# Mutations in a nanobody against a clostridial Hpt domain

The target was an Hpt domain-containing protein from an unclassified Clostridium.

Target sequence: MNENFKTALVEAGVDVEGSIRRFCGNEGLYEKFLMKFLADDNFDKMEPAFRDNDFDTALIAAHTLKGVSANLGINRVYEIASEIVNLIRNEKYEDAKGLYNNFENAYKEIYQIIEHEQR

Starting nanobody, numbered sequentially along the chain: EVQLVESGGGLVQPGGSLRLSCAASGRTDSIFLNGWFRQAPGKGRELVASIFGSDDSTYYPDSVEGRFTISRDNAKRMVYLQMNSLRAEDTAVYYCAALSVDYDGDAFRYWGQGTQVTVSS

Structure prediction before any mutation:
Amino acid sequence: MNENFKTALVEAGVDVEGSIRRFCGNEGLYEKFLMKFLADDNFDKMEPAFRDNDFDTALIAAHTLKGVSANLGINRVYEIASEIVNLIRNEKYEDAKGLYNNFENAYKEIYQIIEHEQR
Amino acid sequence: EVQLVESGGGLVQPGGSLRLSCAASGRTDSIFLNGWFRQAPGKGRELVASIFGSDDSTYYPDSVEGRFTISRDNAKRMVYLQMNSLRAEDTAVYYCAALSVDYDGDAFRYWGQGTQVTVSS
Repeated sequence: MNENFKTALVEAGVDVEGSIRRFCGNEGLYEKFLMKFLADDNFDKMEPAFRDNDFDTALIAAHTLKGVSANLGINRVYEIASEIVNLIRNEKYEDAKGLYNNFENAYKEIYQIIEHEQR
Repeated sequence: EVQLVESGGGLVQPGGSLRLSCAASGRTDSIFLNGWFRQAPGKGRELVASIFGSDDSTYYPDSVEGRFTISRDNAKRMVYLQMNSLRAEDTAVYYCAALSVDYDGDAFRYWGQGTQVTVSS
């Protein structure tokens, strides 16, 4: 795993070492799973779902991103996705919509780091 | 909870083939990654194959690439490792492993008890 890439992830709040332990110390496997983050389309469903007040779709997408982020150690995305899930489940829909910009910023930061390493 | 049980280990001559099986039980819907690891005497545990639950894409280290193939059968809740062109250095205890996510998004790692593979002339 490239040291500049690892440093960029750590500076963005990713728990790289804890995640590698979850993959039994295999950095190559962890890195392959990180690259799958670029192929996940659940984020693209979030904004239209909120715009259309389709909170069932928003919940499914946020819950999936929560799980993916937990496995990859992407703590900022995990924390915001978790709160969106909790707010939707408690029928606090406007509060959930209010988190979208923070969620988008956290997601795109990580996406750009991974995309840059892939070239 | 997920429980994993390996089978199919044994003694085989160099150049031979062996197929390992891993039966999964419990909440297997939460498994996103299955893997096979091995541990030779006096060595650390190393990955030899993995398969992603979402799209069946695979990963192999160079030491086994082209010789080992991981596959799964969701209907039977089975994961397999086909080992071909076996060498003495493939002698090890082989472990099935799974990574899963619980209802709150927390990740967990599960292991089987292991099955011995011995490659000897």

Every structure and binding outcome here was computed, and none was measured in an experiment.

Design 1. We begin with Phe52→Leu + Tyr59→Ala, in the nanobody's CDR2. Predicted binding was diminished relative to the starting sequence, which remained the current lead. The mutations replaced two aromatic rings with smaller aliphatic side chains. Neither molecule could be placed reliably on the target, so there were no contacts to explain the loss.

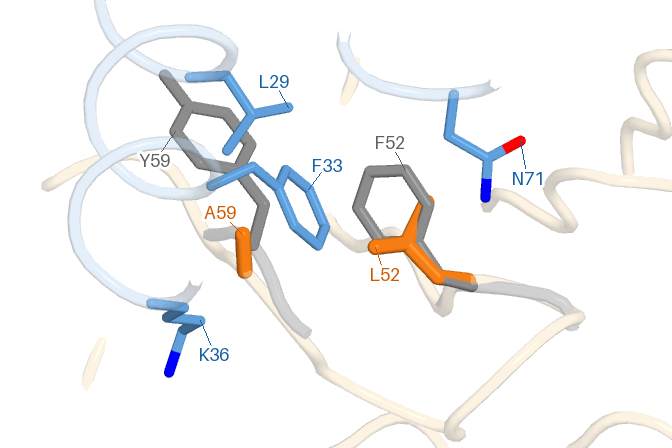
Tyr59→Ala and Phe52→Leu with target Leu29, Phe33, Lys36 and Asn71, the old binder laid onto the new pose (old side chains gray, new ones orange, target residues blue). Here and below, any dashes link polar atoms that lie close in one sampled model; the discussion ignores those that don't recur across predictions.

Design 2. For Leu33→Thr + Asp55→Glu + Tyr59→Arg + Gly105→Arg, the predicted effect on binding was unfavorable. This set made CDR1 less hydrophobic, lengthened an acid in CDR2, and added a positive charge to both CDR2 and CDR3. The binding geometry stayed uncertain, no single mutation could be blamed, and all four were dropped.

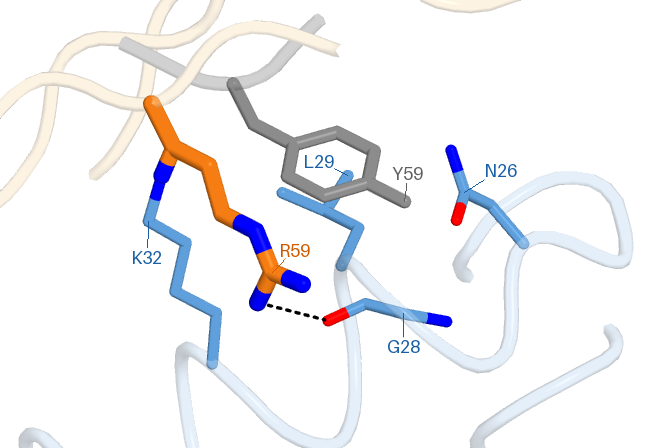
Tyr59→Arg with target Asn26, Gly28, Leu29 and Lys32.

Design 3. Compared with the current lead, the nanobody carrying Ser57→Val + Asp106→Thr showed a loss of predicted affinity. CDR2 gave up a hydroxyl and CDR3 a negative charge, each for a β-branched side chain. No trustworthy complex emerged to show which mattered, and neither was kept.

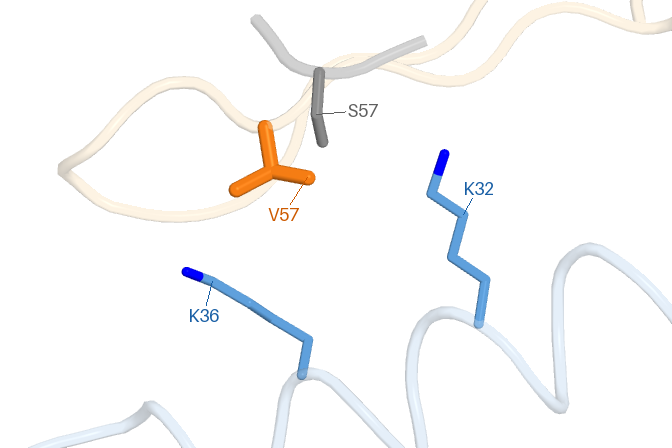
Ser57→Val with target Lys32 and Lys36.

Design 4. Under Phe32→Ile + Ser50→Thr + Ser100→Tyr + Arg109→Tyr, computed affinity moved downward. CDR1 lost a ring, CDR2 gained a methyl group, and CDR3 took on two tyrosines. Tyrosine is common in antibody binding sites, but this combination produced no well-defined interface and was set aside.

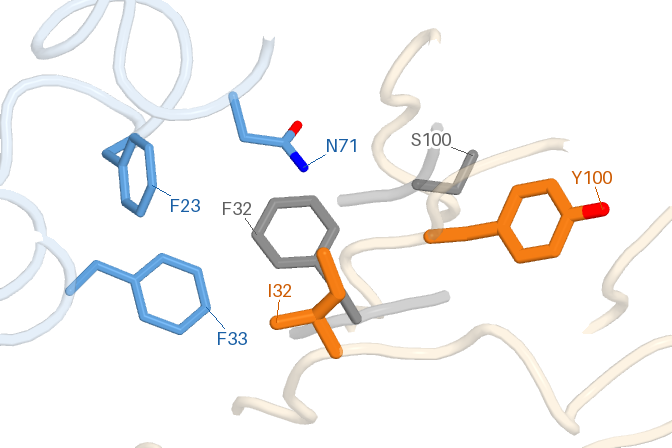
Phe32→Ile and Ser100→Tyr with target Phe23, Phe33 and Asn71.

Design 5. With Asp55→Tyr + Ala107→Tyr, modelled binding deteriorated against the current lead. Large rings replaced a short acid in CDR2 and a methyl group in CDR3. Either the added bulk or the lost charge could have been responsible, but the placement was too uncertain to tell. The pair was discarded.

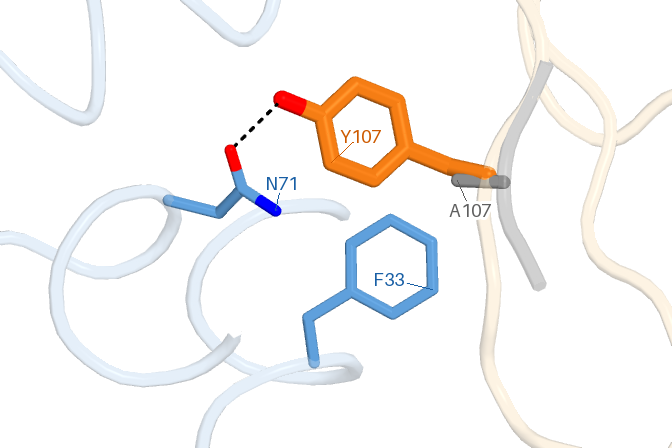
Ala107→Tyr with target Phe33 and Asn71, the old binder laid onto the new pose.

Design 6. The predictions suggested that Tyr59→Phe made binding neither stronger nor weaker. This CDR2 mutation removed only the hydroxyl and left the ring. Since neither version had a settled position on the target, the tie said little about what that hydroxyl might do in a complex. The current lead kept its tyrosine.

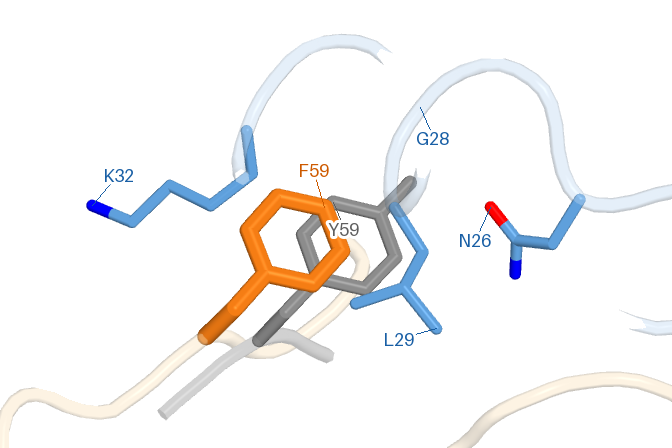
Tyr59→Phe with target Asn26, Gly28, Leu29 and Lys32.

Design 7. Next we examined Arg109→Ala, and predicted binding was essentially unaffected. Cutting this long, positive CDR3 side chain back to a methyl group left the docking as uncertain as before. The arginine alone was apparently not what prevented a defined complex, and it stayed.

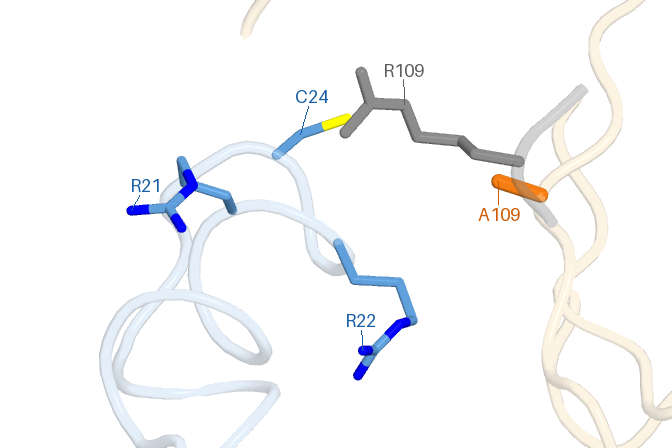
Arg109→Ala with target Arg21, Arg22 and Cys24.

Design 8. The computed effect of Thr58→Asp was neutral for binding. The mutation put a negative charge into CDR2 in place of a small, uncharged polar group. An acid can help when it reaches a basic partner, but no dependable pose showed such a pairing, and it was not adopted.

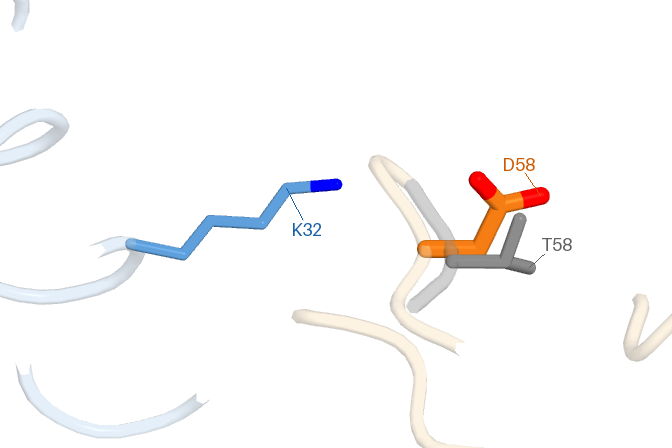
Thr58→Asp with target Lys32.

Design 9. Relative to the current lead, the binder carrying Leu33→Asn + Ser50→Tyr + Gly105→Val + Arg109→Asp showed about the same predicted affinity. These were substantial changes across all three CDRs, including a charge reversal. The effects may have cancelled, or there may have been little interface to disturb, since neither design docked convincingly. None was carried forward.

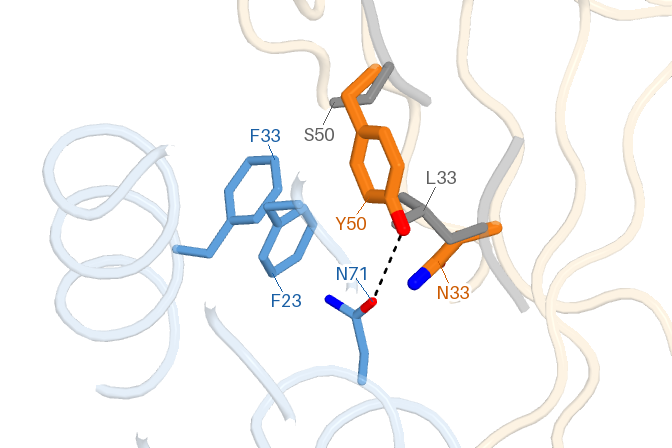
Ser50→Tyr and Leu33→Asn with target Phe23, Phe33 and Asn71, the old binder laid onto the new pose.

Design 10. Under Ala107→Gln, predicted affinity fell, and the alanine was retained. Again there were no reliable contacts to inspect, but this time the loss belonged to one CDR3 position. Taken with the tyrosine of design 5, it suggested that a larger side chain there was unhelpful, whether polar or aromatic.

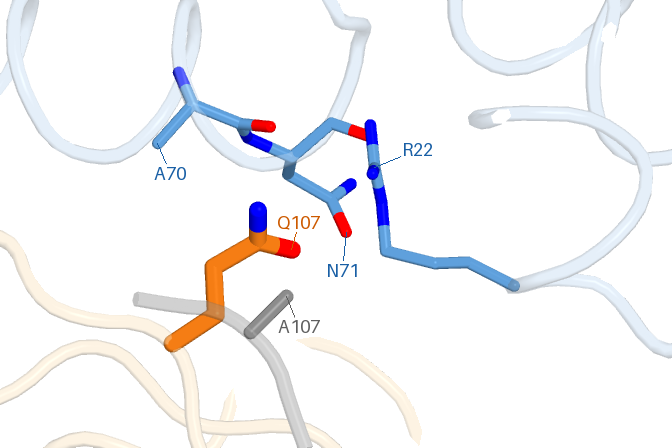
Ala107→Gln with target Arg22, Ala70 and Asn71.

Design 11. With Phe52→Gln + Ser57→Gly + Leu99→Pro + Arg109→Asn, computed binding worsened. CDR2 lost an aromatic ring and gained a flexible glycine, while CDR3 lost a charge and received a proline, which restricts the backbone. Either loop might have changed shape, though the unresolved complex could not show this. The set was dropped.

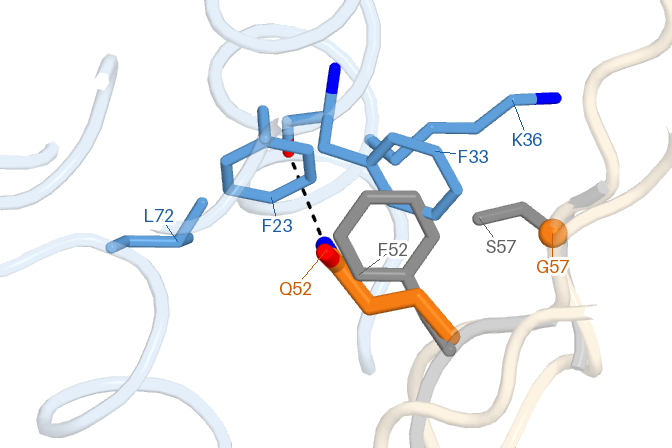
Phe52→Gln and Ser57→Gly with target Phe23, Phe33, Lys36 and Leu72, the old binder laid onto the new pose.

Design 12. There was reason to expect that Ala107→Gly made binding much stronger, and this design became the current lead. For the first time the nanobody took up a well-defined position, with the backbone of its Gly107 hydrogen-bonded to Asn71 on a target helix. All that had been removed was a methyl group. Glycine allows close approach and backbone angles that other residues find costly, so it plausibly let CDR3 settle against the target. That reading also fitted the poorer results with glutamine and tyrosine here.

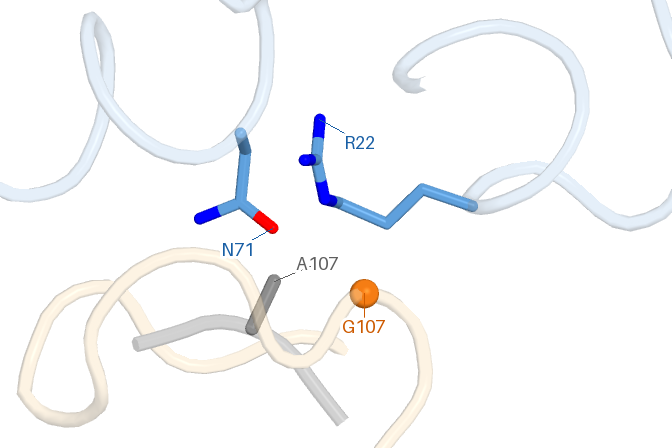
Ala107→Gly with target Arg22 and Asn71.

Design 13. We then examined Phe32→Leu + Val101→Ala, which enhanced predicted binding. In CDR1, the nanobody's Leu32 rested against target Phe33 and Val68, just as its phenylalanine had, so this hydrophobic patch did not require a ring. In CDR3, Val101 had pressed against target Gly67, whereas the alanine only grazed His63, Thr64 and Gly67. Smaller side chains may have eased the fit, but the contacts offered no clear reason for the gain or for crediting one mutation. Both went into the current lead.

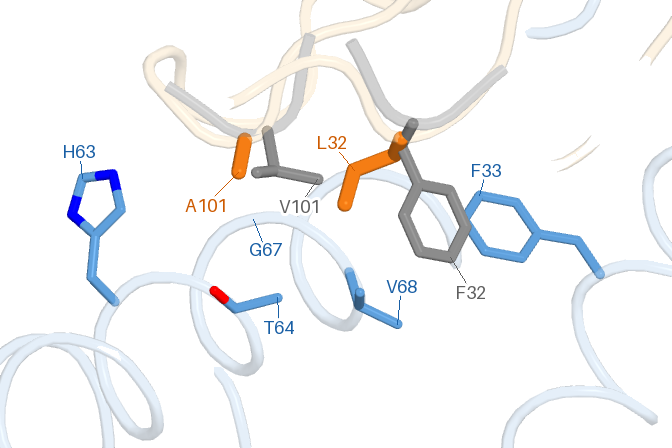
Phe32→Leu and Val101→Ala with target Phe33, His63, Thr64, Gly67 and Val68.

Design 14. For Ser57→Asp + Leu99→Ile + Ala101→Met + Asp106→Arg, the predicted effect was favorable, and all four entered the current lead. In CDR2, Ser57 had made a hydrogen bond to target Lys36. The aspartate packed against that lysine and formed salt bridges with both it and target Lys32, a natural match for two positive charges one helical turn apart. In CDR3, Ile99 kept the leucine's contacts with target Phe23 and Asn71, and Met101 lay against target Thr64, which alanine had scarcely reached. Arg106, like the aspartate before it, only brushed target Arg22 and Asn71. Elsewhere, the nanobody's Ser50 now met target Leu29, its Ser100 gained a backbone hydrogen bond to Asn71, and its Phe108 made a backbone-to-backbone hydrogen bond with Arg22. In exchange, its Asp104 lost a salt bridge to target Lys66, along with a hydrogen bond and packing against Tyr78. The new salt bridges were an attractive explanation, but no variant isolated them.

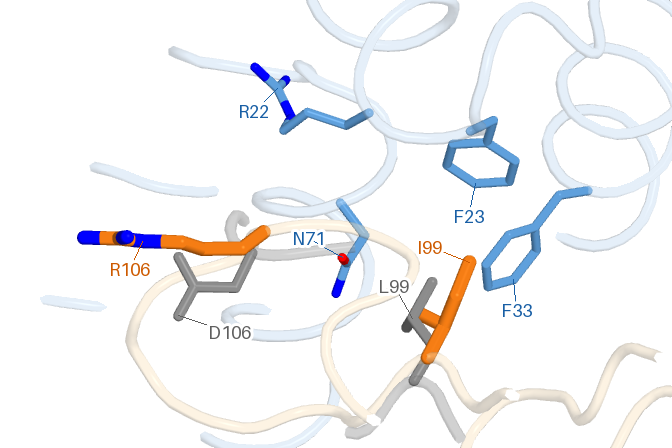
Leu99→Ile and Asp106→Arg with target Arg22, Phe23, Phe33 and Asn71.

Design 15. Compared with the current lead, the binder carrying Phe52→Ile + Tyr59→Phe lost predicted affinity and was not kept. In CDR2, the Phe52 ring had spanned target Leu29, Lys32, Phe33 and Lys36, and isoleucine no longer reached Leu29. Phe59 retained the tyrosine's packing on target Gly28, Leu29 and Lys32. The nanobody also lost the backbone hydrogen bond between its Thr58 and target Lys32, and the contact between its framework Trp111 and target Cys24. Poorer coverage at position 52 seemed the likelier cause, although the missing hydroxyl at 59 could not be excluded.

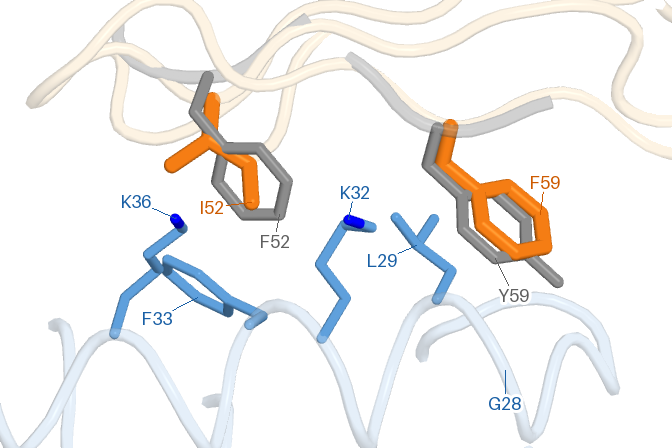
Phe52→Ile and Tyr59→Phe with target Gly28, Leu29, Lys32, Phe33 and Lys36.

Design 16. Under Gly107→Tyr, computed affinity dropped steeply, and the glycine stayed. Its backbone had been hydrogen-bonded to target Asn71, but with tyrosine the whole complex became uncertain. This single mutation supported the inference from design 12. Alanine, glutamine and tyrosine had all failed to give a defined interface, so CDR3 probably needed either the space or the backbone freedom that glycine provided.

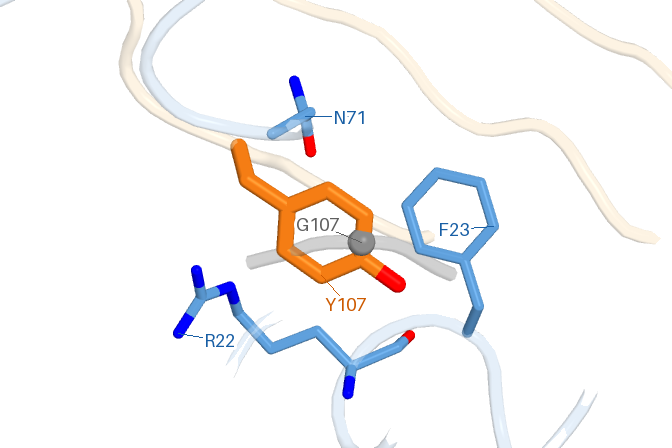
Gly107→Tyr with target Arg22, Phe23 and Asn71, the variant laid onto the earlier design's pose.

Design 17. With Leu32→Ile + Phe52→Ser + Ser100→Val + Tyr103→Leu, predicted binding deteriorated sharply, and no reliable placement survived. In the current lead, the nanobody's Leu32 had covered target Phe33 and Val68, and its Phe52 had lain along the helix from Leu29 to Lys36. Its Ser100 had a backbone hydrogen bond to target Asn71, while Tyr103 made only glancing contact with Lys66 and Tyr78. Serine could hardly replace the ring's hydrophobic surface, and β-branching at 32 and 100 may have disturbed the loops. These causes could not be separated, and all four mutations were dropped.

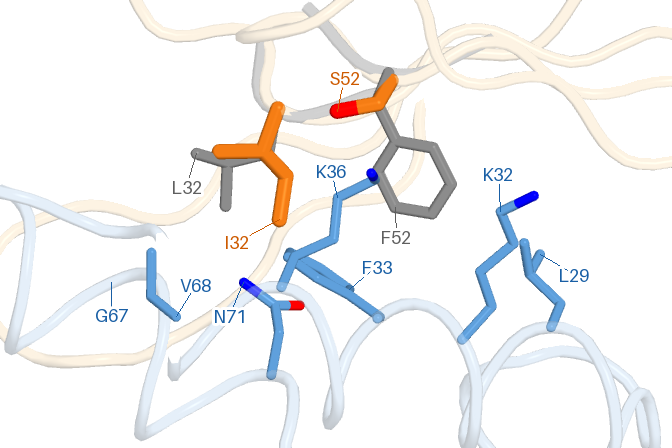
Phe52→Ser and Leu32→Ile with target Leu29, Lys32, Phe33, Lys36, Gly67, Val68 and Asn71, the variant laid onto the earlier design's pose.

Design 18. The predictions indicated that Leu33→Trp + Arg106→His made binding much weaker, so the current lead was unchanged. The nanobody's Leu33, in CDR1, had nestled against target Leu29 and Phe33, while Arg106 in CDR3 had been marginal to the interface. The variant had no dependable pose. Tryptophan may have been too bulky for a spot that leucine already filled, though the histidine could have contributed.

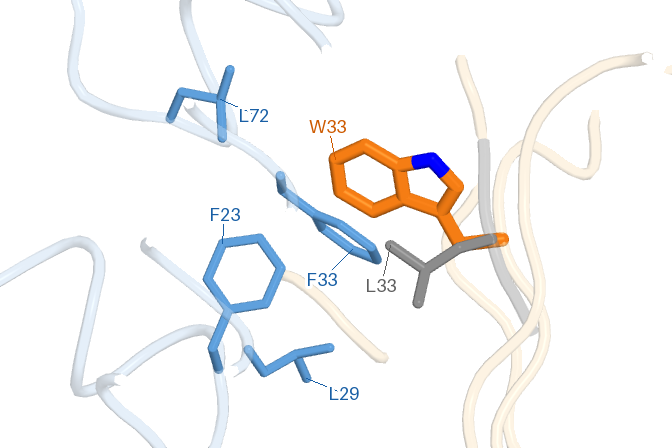
Leu33→Trp with target Phe23, Leu29, Phe33 and Leu72.

The best design overall was design 14, with a confidently modelled interface and far better predicted binding than the start. It carried Phe32→Leu + Ser57→Asp + Leu99→Ile + Val101→Met + Asp106→Arg + Ala107→Gly.

Final nanobody: EVQLVESGGGLVQPGGSLRLSCAASGRTDSILLNGWFRQAPGKGRELVASIFGSDDDTYYPDSVEGRFTISRDNAKRMVYLQMNSLRAEDTAVYYCAAISMDYDGRGFRYWGQGTQVTVSS

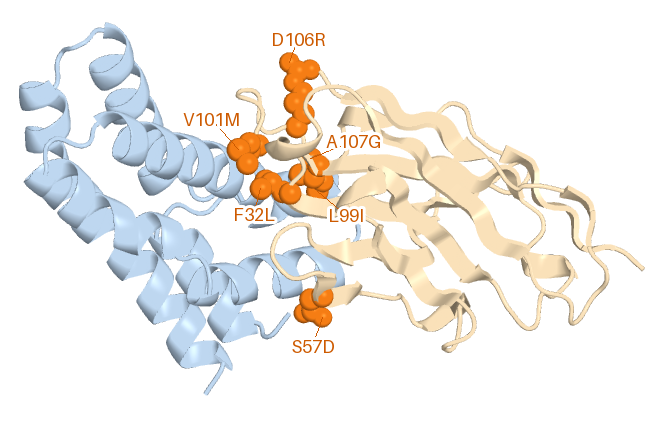
The whole final complex, with the target pale blue, the binder pale orange and the side chains that differ from the start shown as orange spheres.

What, then, did the predictions favor against this target? The clearest preference was for glycine at nanobody position 107, within a CDR3 that bound partly through its backbone. Gly107 and Ser100 hydrogen-bonded to target Asn71, and Phe108 to target Arg22.

The target's hydrophobic surface was matched by medium-sized aliphatic side chains and a few rings. The nanobody's Leu32 and Leu33 covered target Phe33, together with Val68 and Leu29 respectively, while its Phe52 and Tyr59 lay along the helix bearing Leu29. Its Ile99 and Phe108 met target Phe23, and Met101 reached Thr64. The framework helped too, with Phe37 and Trp111 on the target's loop residue Cys24, and Leu47 on Asn26 and Leu29.

The target's lysines were matched by acids in CDR2. Asp55 paired with Lys36, and Asp57 with both Lys32 and Lys36, beside a backbone hydrogen bond from Thr58 to Lys32.

The predictions argued most firmly against adding a side chain at 107. More tentatively, because these mutations always came with others, they argued against giving up the ring at 52 or putting tryptophan at 33.